# Fitting a nanobody to a THUMP domain

How can one binder cover exposed nonpolar side chains while also satisfying the acidic groups and backbone polar groups beside them? That is the problem posed by this site, built from helices, strands and loops, on the THUMP domain of a probable tRNA sulfurtransferase from Streptococcus pyogenes.

Target sequence: QPIVEALKLVFGVQALSPVYKLEKSVPLLVTAVQDIMTSLYRDGLTFKIATKRSDHAFELDSRELNSLLGGAVFEVLPNIQAQMKHPDVTLKVEIRDEAAYISYEE

Starting nanobody: EVQLLESGGGEVQPGGSLRLSCAASGFTFSDSNMSWYRQAPGKQREWVSTINYRGSAFYAESVKGRFTISRDNAKNTLYLQMSSLRAEDTAVYYCAKVPRFTRTILIYSLSWGQGTLVTVKP

Modelled complex:
């Protein structure tokens, strides 16, 4: 959205997403992080992925999820930069018994 | 209505190769992300590979280097080329449509095909 991007450049407006509910599946999580980051991307943008897993029966643990999802972002945005301290965008991914939940904050 | 029909399954010896196909209809295939899943007897369905609408591919660690996902948008068809097959690859393989993430929809789930059986002989 052009006006939102202009306001961020002038005033540094912080944005918060709603919480999205996803079927627990690796491909849907990959698709979500890729599409979210592609829609937010600008030159110099930094990000991190923060996963939590309360469903310990899920096929990937938090380390595997971070690696897979981070790699998926780099695949579609090869010039993006990961940054663990004070990233421009934090993607929050939580795997629960009933569903996966994604949100992000800028 | 989304329709996904897998084919190409069969029996193969260890180390062998198979190519699975998934014929898709009822949606704009070229705008969709597509996946393969598999389910071995007595086990939960597990993700195998995903290809997005732009052609970027991702793989589960257990199949990386052995399987190749691809798509032909002119034929509305998804493929999985499997090589160096092992006994643990024996499963019913499912094609799945993965919805694109638009940020305007809050709830997302997959659409599934009926599956095709792959058996790697002991």
């Amino acid at each position: 959205q052009p006006i939102v991007e202009a306001l961020k450049l002038v005033f540094g407006v912080q944005a918060l997403s709603p919480v999205y509910k996803l079927e627990k599946s690796v491909p849907l999580l990959v698709t979500a992080v890729q599409d979210i980051m592609t829609s937010l991307y600008r030159d110099g943008l930094t990000f991190k992925i923060a996963t939590k897993r309360s469903d310990h029966a899920f096929e990937l643990d938090s380390r595997e999820l971070n690696s897979l999802l981070g790699g998926a972002v780099f695949e579609v945005l090869p010039n993006i930069q990961a940054q663990m301290k004070h990233p421009d965008v934090t993607l929050k991914v939580e795997i629960r018994d009933e569903a996966a939940y994604i949100s992000y904050e800028e | 209505e989304v329709q996904l029909l897998e084919s190409g399954g069969g029996e193969v010896q260890p180390g062998g190769s198979l190519r699975l196909s998934c014929a898709a209809s009822g949606f704009t295939f070229s705008d969709s992300n597509m996946s393969w899943y598999r389910q071995a007897p007595g086990k939960q369905r597990e993700w195998v590979s995903t290809i997005n609408y732009r052609g970027s591919a991702f793989y589960a660690e257990s199949v990386k280097g052995r399987f190749t996902i691809s798509r032909d948008n002119a034929k509305n068809t998804l493929y999985l080329q499997m090589s160096s097959l092992r006994a643990e690859d024996t499963a019913v393989y499912y094609c799945a449509k993965v919805p694109r993430f638009t940020r305007t929809i809050l709830i997302y789930s997959l659409s599934w095909g009926q599956g095709t059986l792959v058996t790697v002989k002991p």

Nothing here is measured in a laboratory: structures and outcomes alike are computed. Residues are numbered sequentially along each chain, not by an antibody scheme. Each round makes substitutions in the working design, the best nanobody so far.

## Round 1

In the binder's CDR3 loop, Leu106 rests against target Pro18 and Tyr20 and pairs its backbone with that of target Lys21. What does changing leucine 106 to valine do?

Prediction: Modelled affinity falls, and no reliable pose emerges. The shorter, branched valine may reach these partners poorly.

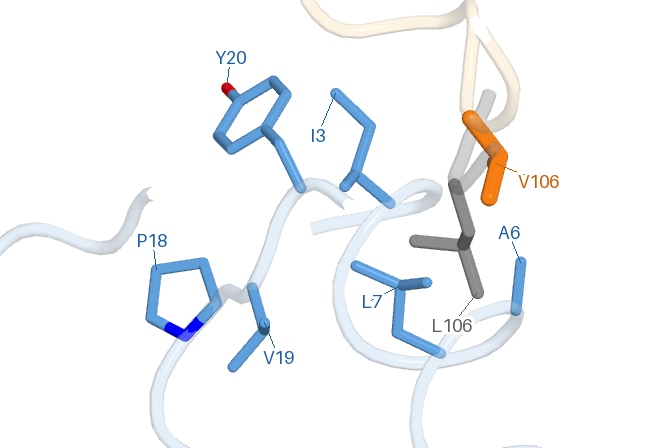
Leucine 106 to valine near target Pro18 and Tyr20, with the old side chain gray, the new one orange and target residues blue. Only one of the repeated predictions is pictured each time, with dashes for its possible hydrogen bonds; the text goes by what most predictions agree on, which may be fewer bonds.

## Round 2

Phe101 in CDR3 contacts target Tyr20, Ala32, Asp35 and Ile36, while Leu106 covers target Pro18 and Tyr20. What follows from phenylalanine 101 to methionine with leucine 106 to glutamine?

Prediction: The pair lowers predicted affinity, leaving the binder's placement uncertain. Either substitution could weaken the nonpolar cover around target Tyr20.

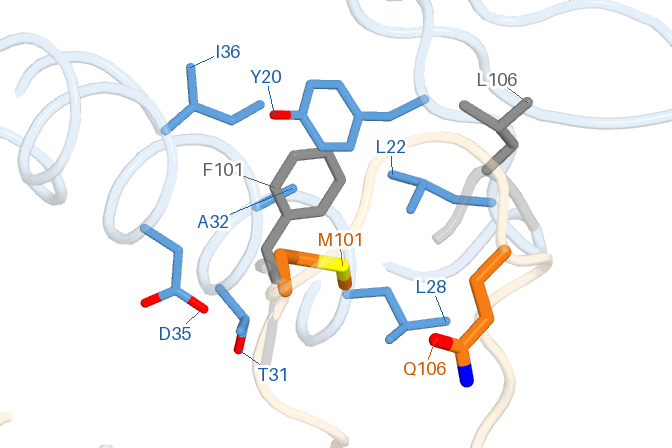
Phenylalanine 101 to methionine and leucine 106 to glutamine, with target Tyr20, Ala32 and Ile36.

## Round 3

The binder's Ser35, in CDR1, only grazes target Pro27. How does serine 35 to aspartate fare?

Prediction: Computed affinity falls sharply, with no dependable model of the complex. Burying a charge beside a nonpolar proline is probably costly.

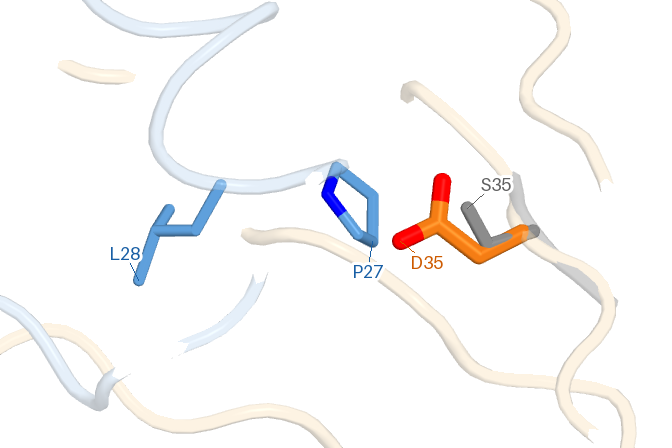
Serine 35 to aspartate, overlaid on the earlier pose, near target Pro27 and Leu28.

## Round 4

Within CDR3, Phe101 lies among target Tyr20, Ala32 and Ile36, and Ser109 touches target Glu23. What about phenylalanine 101 to asparagine plus serine 109 to threonine?

Prediction: There is a large fall in predicted affinity, and the pose is unresolved. A small amide plausibly suits the nonpolar patch badly, though threonine may contribute.

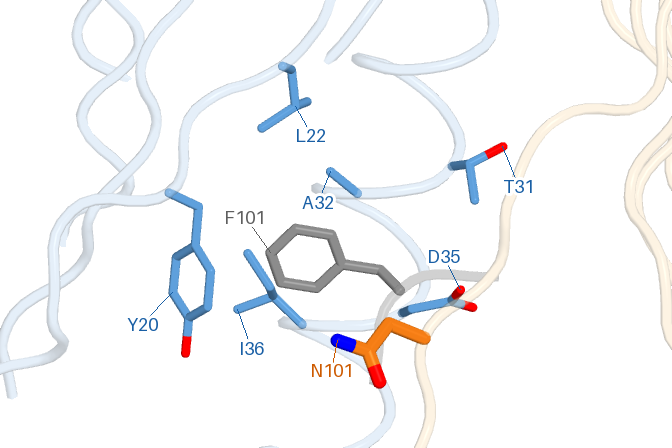
Phenylalanine 101 to asparagine, overlaid on the earlier pose, near target Tyr20, Ala32 and Ile36.

## Round 5

Phe58 in CDR2 lies against target Val30, Gln34 and Glu75. What is the effect of phenylalanine 58 to tyrosine?

Prediction: Modelled affinity rises, and Tyr58 joins the working design. The ring still meets Val30 and Glu75, and hydrogen bonds form to Gln34 and Glu75. The added hydroxyl seems to satisfy polar neighbors at little cost to packing.

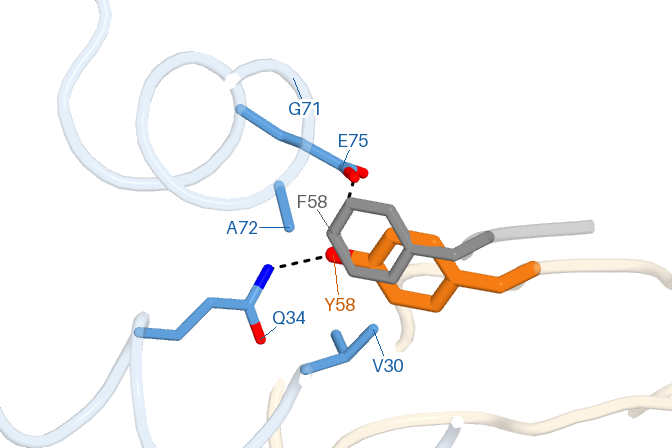
Phenylalanine 58 to tyrosine beside target Val30, Gln34 and Glu75.

## Round 6

Arg103 in CDR3 hydrogen-bonds to target Ser39 and Tyr104 and, through its backbone, Tyr20. Binder Leu106 contacts target Pro18 and Tyr20. What comes of arginine 103 to isoleucine with leucine 106 to glycine?

Prediction: Expected affinity falls steeply, and the binder cannot be placed reliably. Isoleucine has no side-chain hydrogen bond donor, while glycine removes packing and loosens the backbone, so both may hurt.

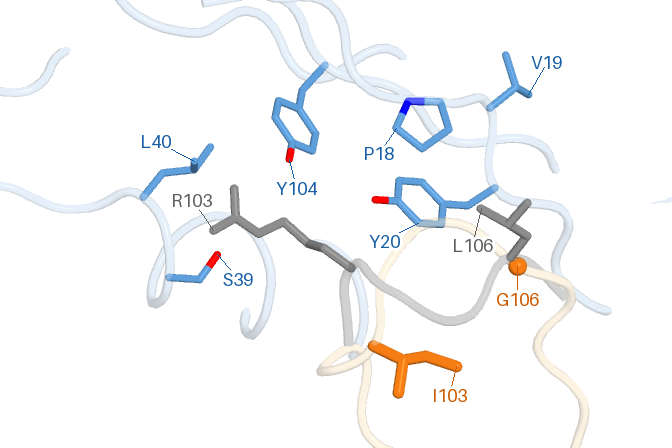
Arginine 103 to isoleucine and leucine 106 to glycine, overlaid on the earlier pose, near target Pro18, Tyr20, Ser39 and Tyr104.

## Round 7

Ile107 in CDR3 brushes target Lys21. How does the design respond to isoleucine 107 to aspartate?

Prediction: Its computed affinity falls. Asp107 lies against Lys21 without forming a salt bridge, and binder Ser35 loses contact with target Pro27. Aspartate may poorly support the extended backbone through which its neighbors pair with the target.

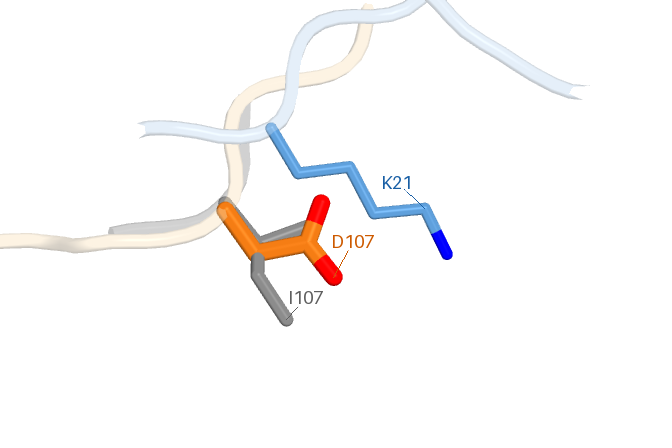
Isoleucine 107 to aspartate beside target Lys21.

## Round 8

Val98, early in CDR3, sits against target Pro27 and Leu28. What happens with valine 98 to phenylalanine?

Prediction: A steep fall in predicted affinity follows, without a trustworthy pose. The ring is probably too bulky for this space.

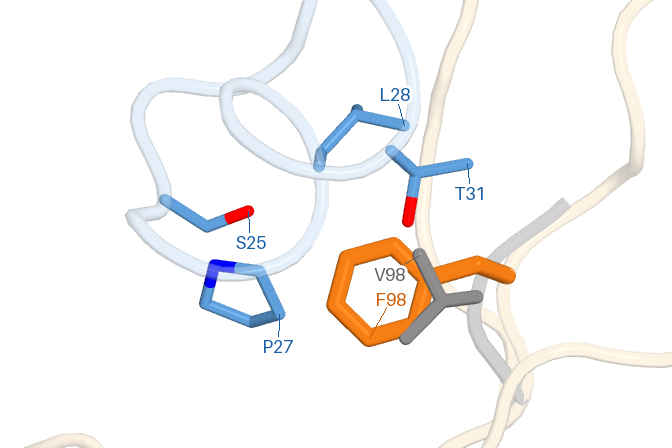
Valine 98 to phenylalanine, overlaid on the earlier pose, near target Pro27 and Leu28.

## Round 9

Asn33 in CDR1 hydrogen-bonds to target Thr31. What does asparagine 33 to aspartate do?

Prediction: Modelled affinity holds about steady, so Asn33 stays. The similarly shaped aspartate keeps the bond, and its charge apparently adds little.

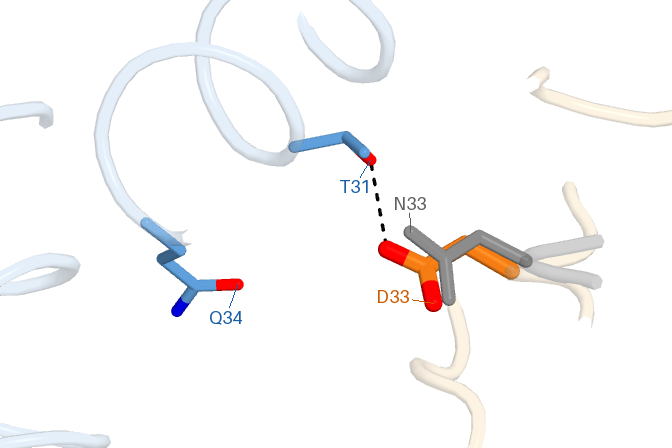
Asparagine 33 to aspartate near target Thr31 and Gln34.

## Round 10

Ser56 in CDR2 hydrogen-bonds to target Glu75. How does serine 56 to tyrosine compare?

Prediction: Computed affinity is essentially unchanged, and the substitution is not kept. Tyr56 contacts target Glu75 and Val76 and bonds to the Glu75 backbone, while binder Arg54 bonds to the Val76 backbone. These gains may merely offset losing serine's bond.

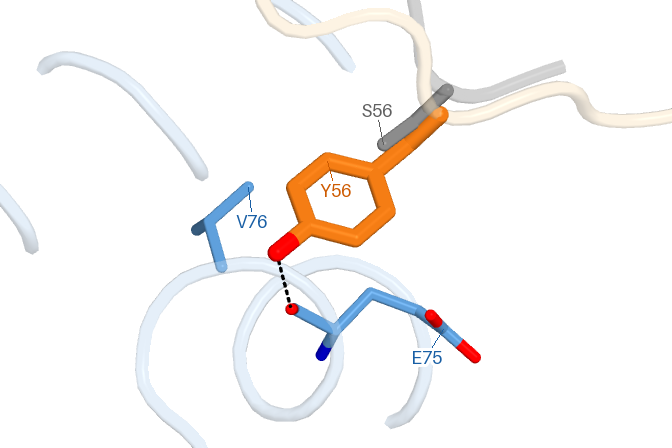
Serine 56 to tyrosine beside target Glu75 and Val76.

## Round 11

The binder's Phe101 touches target Tyr20, Ala32, Asp35 and Ile36. What results from phenylalanine 101 to leucine?

Prediction: Expected affinity stays about level, and Phe101 remains. Leucine retains the Tyr20, Ala32 and Ile36 contacts and the backbone hydrogen bond to Asp35, although binder Arg103 loses its bonds to target Tyr20 and Ser39. A sizeable nonpolar side chain seems sufficient here, aromatic or not.

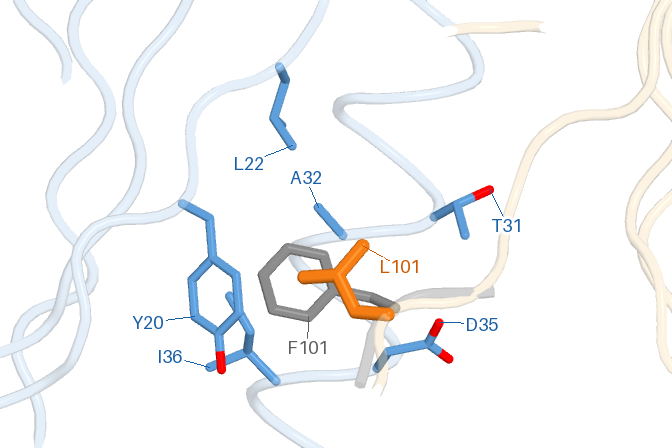
Phenylalanine 101 to leucine among target Tyr20, Ala32, Asp35 and Ile36.

## Round 12

Binder Asn33 and Ser56 hydrogen-bond to target Thr31 and Glu75, respectively. What follows from asparagine 33 to tyrosine with serine 56 to alanine?

Prediction: Together they raise predicted affinity, and both are carried forward. Tyr33 lies against target Thr31 and Gln34 and hydrogen-bonds to Gln34, while Ala56 touches Glu75. Binder Trp47, Asn52 and Arg54 gain hydrogen bonds to target Glu59, Gln34 and Val76, respectively. Broader coverage of the helix may help, but neither substitution is tested alone.

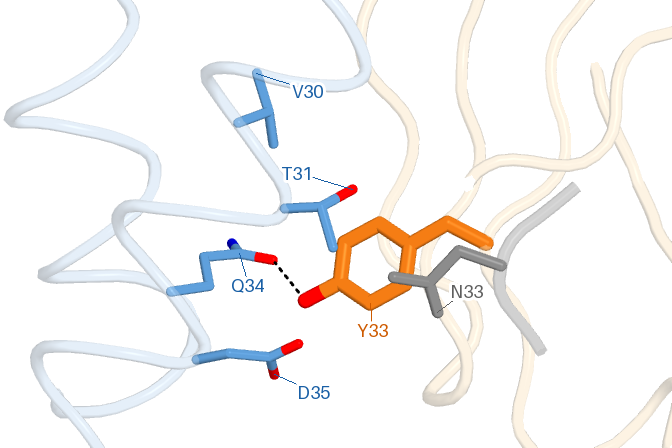
Asparagine 33 to tyrosine near target Val30, Thr31 and Gln34.

## Round 13

Binder Tyr33 now covers target Thr31 and bonds to Gln34. What is the effect of tyrosine 33 to leucine?

Prediction: Modelled affinity falls. Leucine touches only Thr31, which suggests that tyrosine's reach to Gln34 matters.

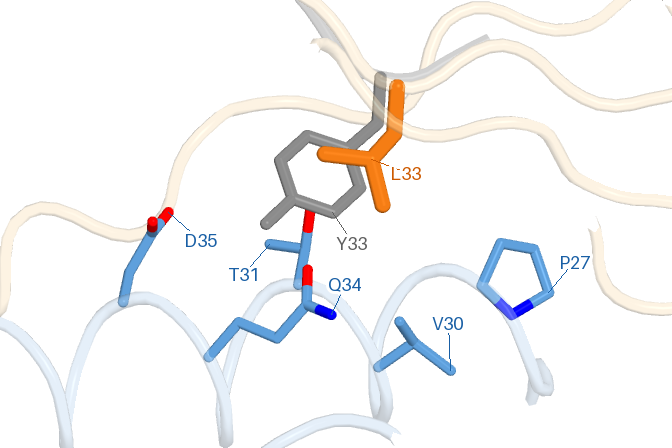
Tyrosine 33 to leucine near target Thr31 and Gln34.

## Round 14

Binder Tyr33 engages target Thr31 and Gln34, whereas Ile107 skims target Lys21. What about tyrosine 33 to serine with isoleucine 107 to aspartate?

Prediction: Computed affinity falls a long way, and no pose is well supported. Serine probably cannot replace the ring's contacts, compounding the cost of Asp107 seen in round 7.

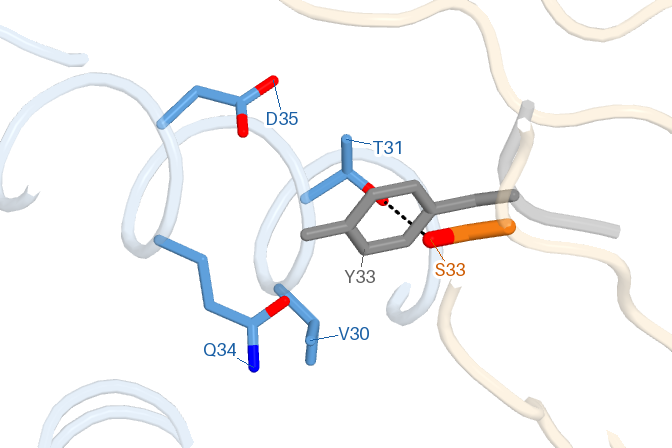
Tyrosine 33 to serine near target Thr31 and Gln34.

## Round 15

Binder Ser35 touches target Pro27. Leu110 in CDR3 contacts target Leu28, and its backbone hydrogen-bonds to target Glu23. How do serine 35 to asparagine and leucine 110 to isoleucine fare together?

Prediction: The fall in predicted affinity is large. The Pro27 and Leu28 contacts persist, but the Glu23 bond disappears, as do bonds from binder Trp47 and Arg103 to target Glu59 and Tyr104. Extra bulk at 35 or altered branching at 110 may shift the interface.

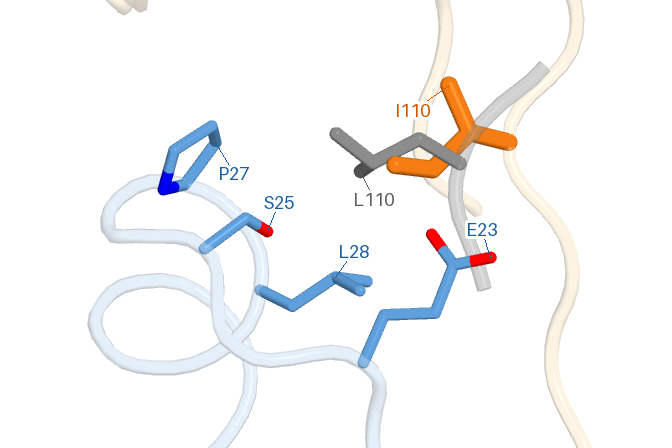
Leucine 110 to isoleucine near target Glu23, Ser25 and Leu28.

## Round 16

Binder Val98 contacts target Pro27 and Leu28. What does valine 98 to alanine do?

Prediction: Expected affinity rises, so Ala98 enters the working design. Alanine keeps the Leu28 contact, and binder Leu110 now reaches Pro27. Together with round 8, this suggests a tight space where a small residue lets its neighbors settle.

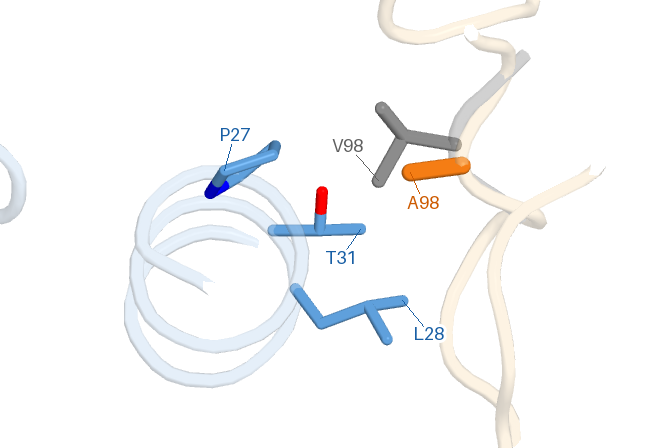
Valine 98 to alanine near target Pro27, Leu28 and Thr31.

## Round 17

Arg100 in CDR3 forms a salt bridge with target Asp35. What comes of arginine 100 to tyrosine?

Prediction: Modelled affinity falls sharply, leaving the arrangement of the complex in doubt. Losing the charge pair is the likely cause.

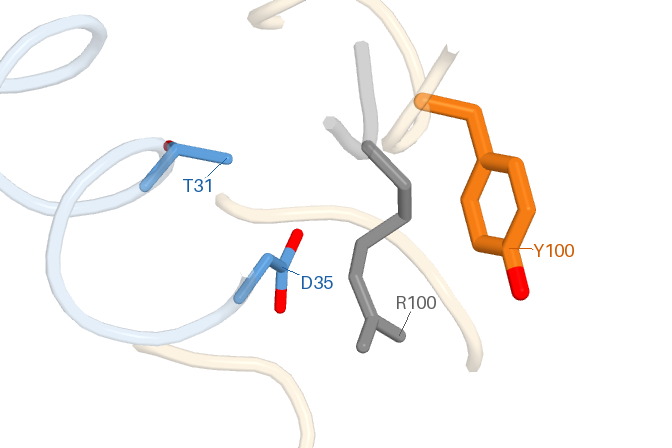
Arginine 100 to tyrosine, overlaid on the earlier pose, near target Thr31 and Asp35.

## Round 18

In CDR3, Ile105 scarcely reaches target Tyr20, and Ser109 rests on target Glu23. What happens with isoleucine 105 to methionine plus serine 109 to aspartate?

Prediction: The pair brings a large fall in computed affinity and no reliable pose. Repulsion between Asp109 and Glu23 is plausible, although methionine's share cannot be separated.

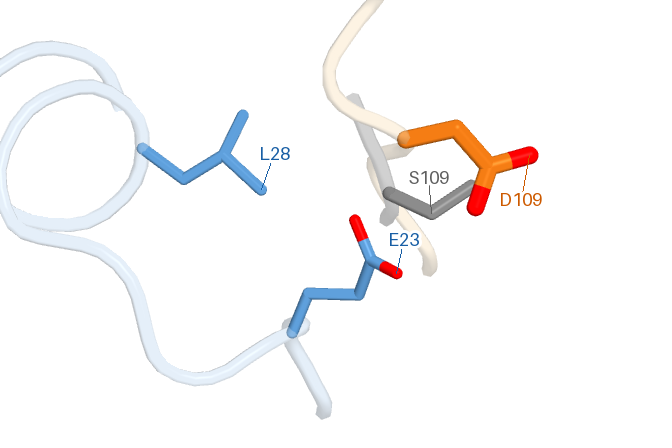
Serine 109 to aspartate near target Glu23 and Leu28.

## Round 19

Binder Ser35 meets target Pro27, and Ile105 lightly touches target Tyr20. What results from serine 35 to alanine with isoleucine 105 to glutamate?

Prediction: Modelled affinity rises, and both substitutions stay. Each position keeps much the same contact. Binder Arg103 trades its backbone bond to Tyr20 for packing, and Leu110 leaves Pro27. These contacts do not clearly explain the gain.

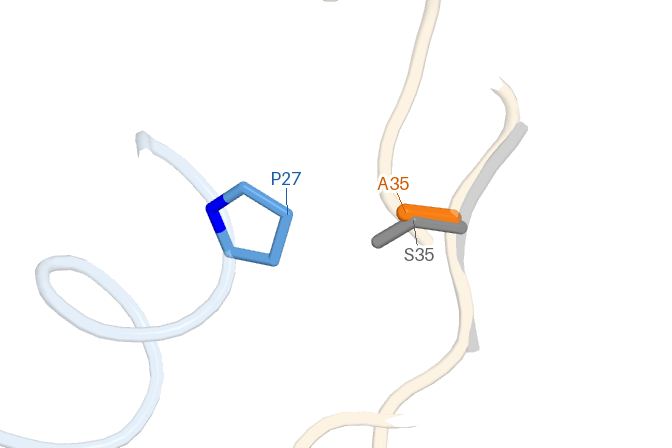
Serine 35 to alanine beside target Pro27.

## What this target wants from a binder

The best design in the series carries Tyr33, Ala35, Ala56, Tyr58, Ala98 and Glu105. Its interface is confidently modelled, and its predicted affinity is far above that of the start.

Final nanobody: EVQLLESGGGEVQPGGSLRLSCAASGFTFSDSYMAWYRQAPGKQREWVSTINYRGAAYYAESVKGRFTISRDNAKNTLYLQMSSLRAEDTAVYYCAKAPRFTRTELIYSLSWGQGTLVTVKP

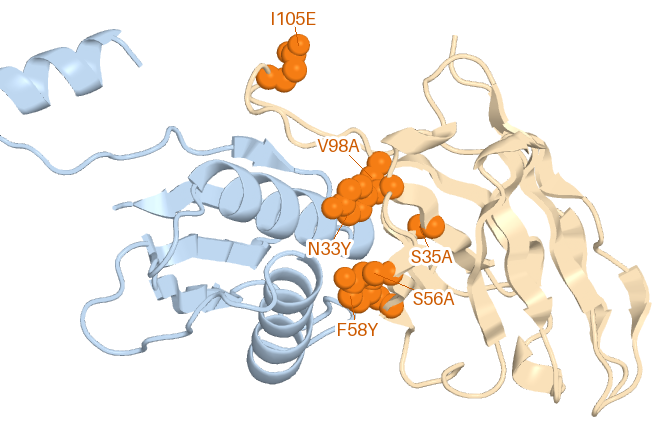
The final complex, with the target pale blue, the binder pale orange and side chains that differ from the start as orange spheres.

The predictions favor tyrosines at binder positions 33 and 58, where rings cover helical surface and hydroxyls reach target Gln34. Near target Pro27 and Leu28, they favor small, uncharged residues at binder positions 35 and 98.

In CDR3, they favor Arg100 opposite target Asp35, phenylalanine or leucine at 101, and leucine at 106. The best design also retains Arg103 against target Ser39 and Tyr104, and backbone hydrogen bonds from Leu106, Tyr108 and Leu110 to target Lys21 and Glu23.

The predictions argue against bulk at binder position 98, aspartate at 35 or 107, and losing the salt bridge at 100. Less certainly, because the evidence comes from paired substitutions, they disfavor a small polar residue at 101 and an acid at 109.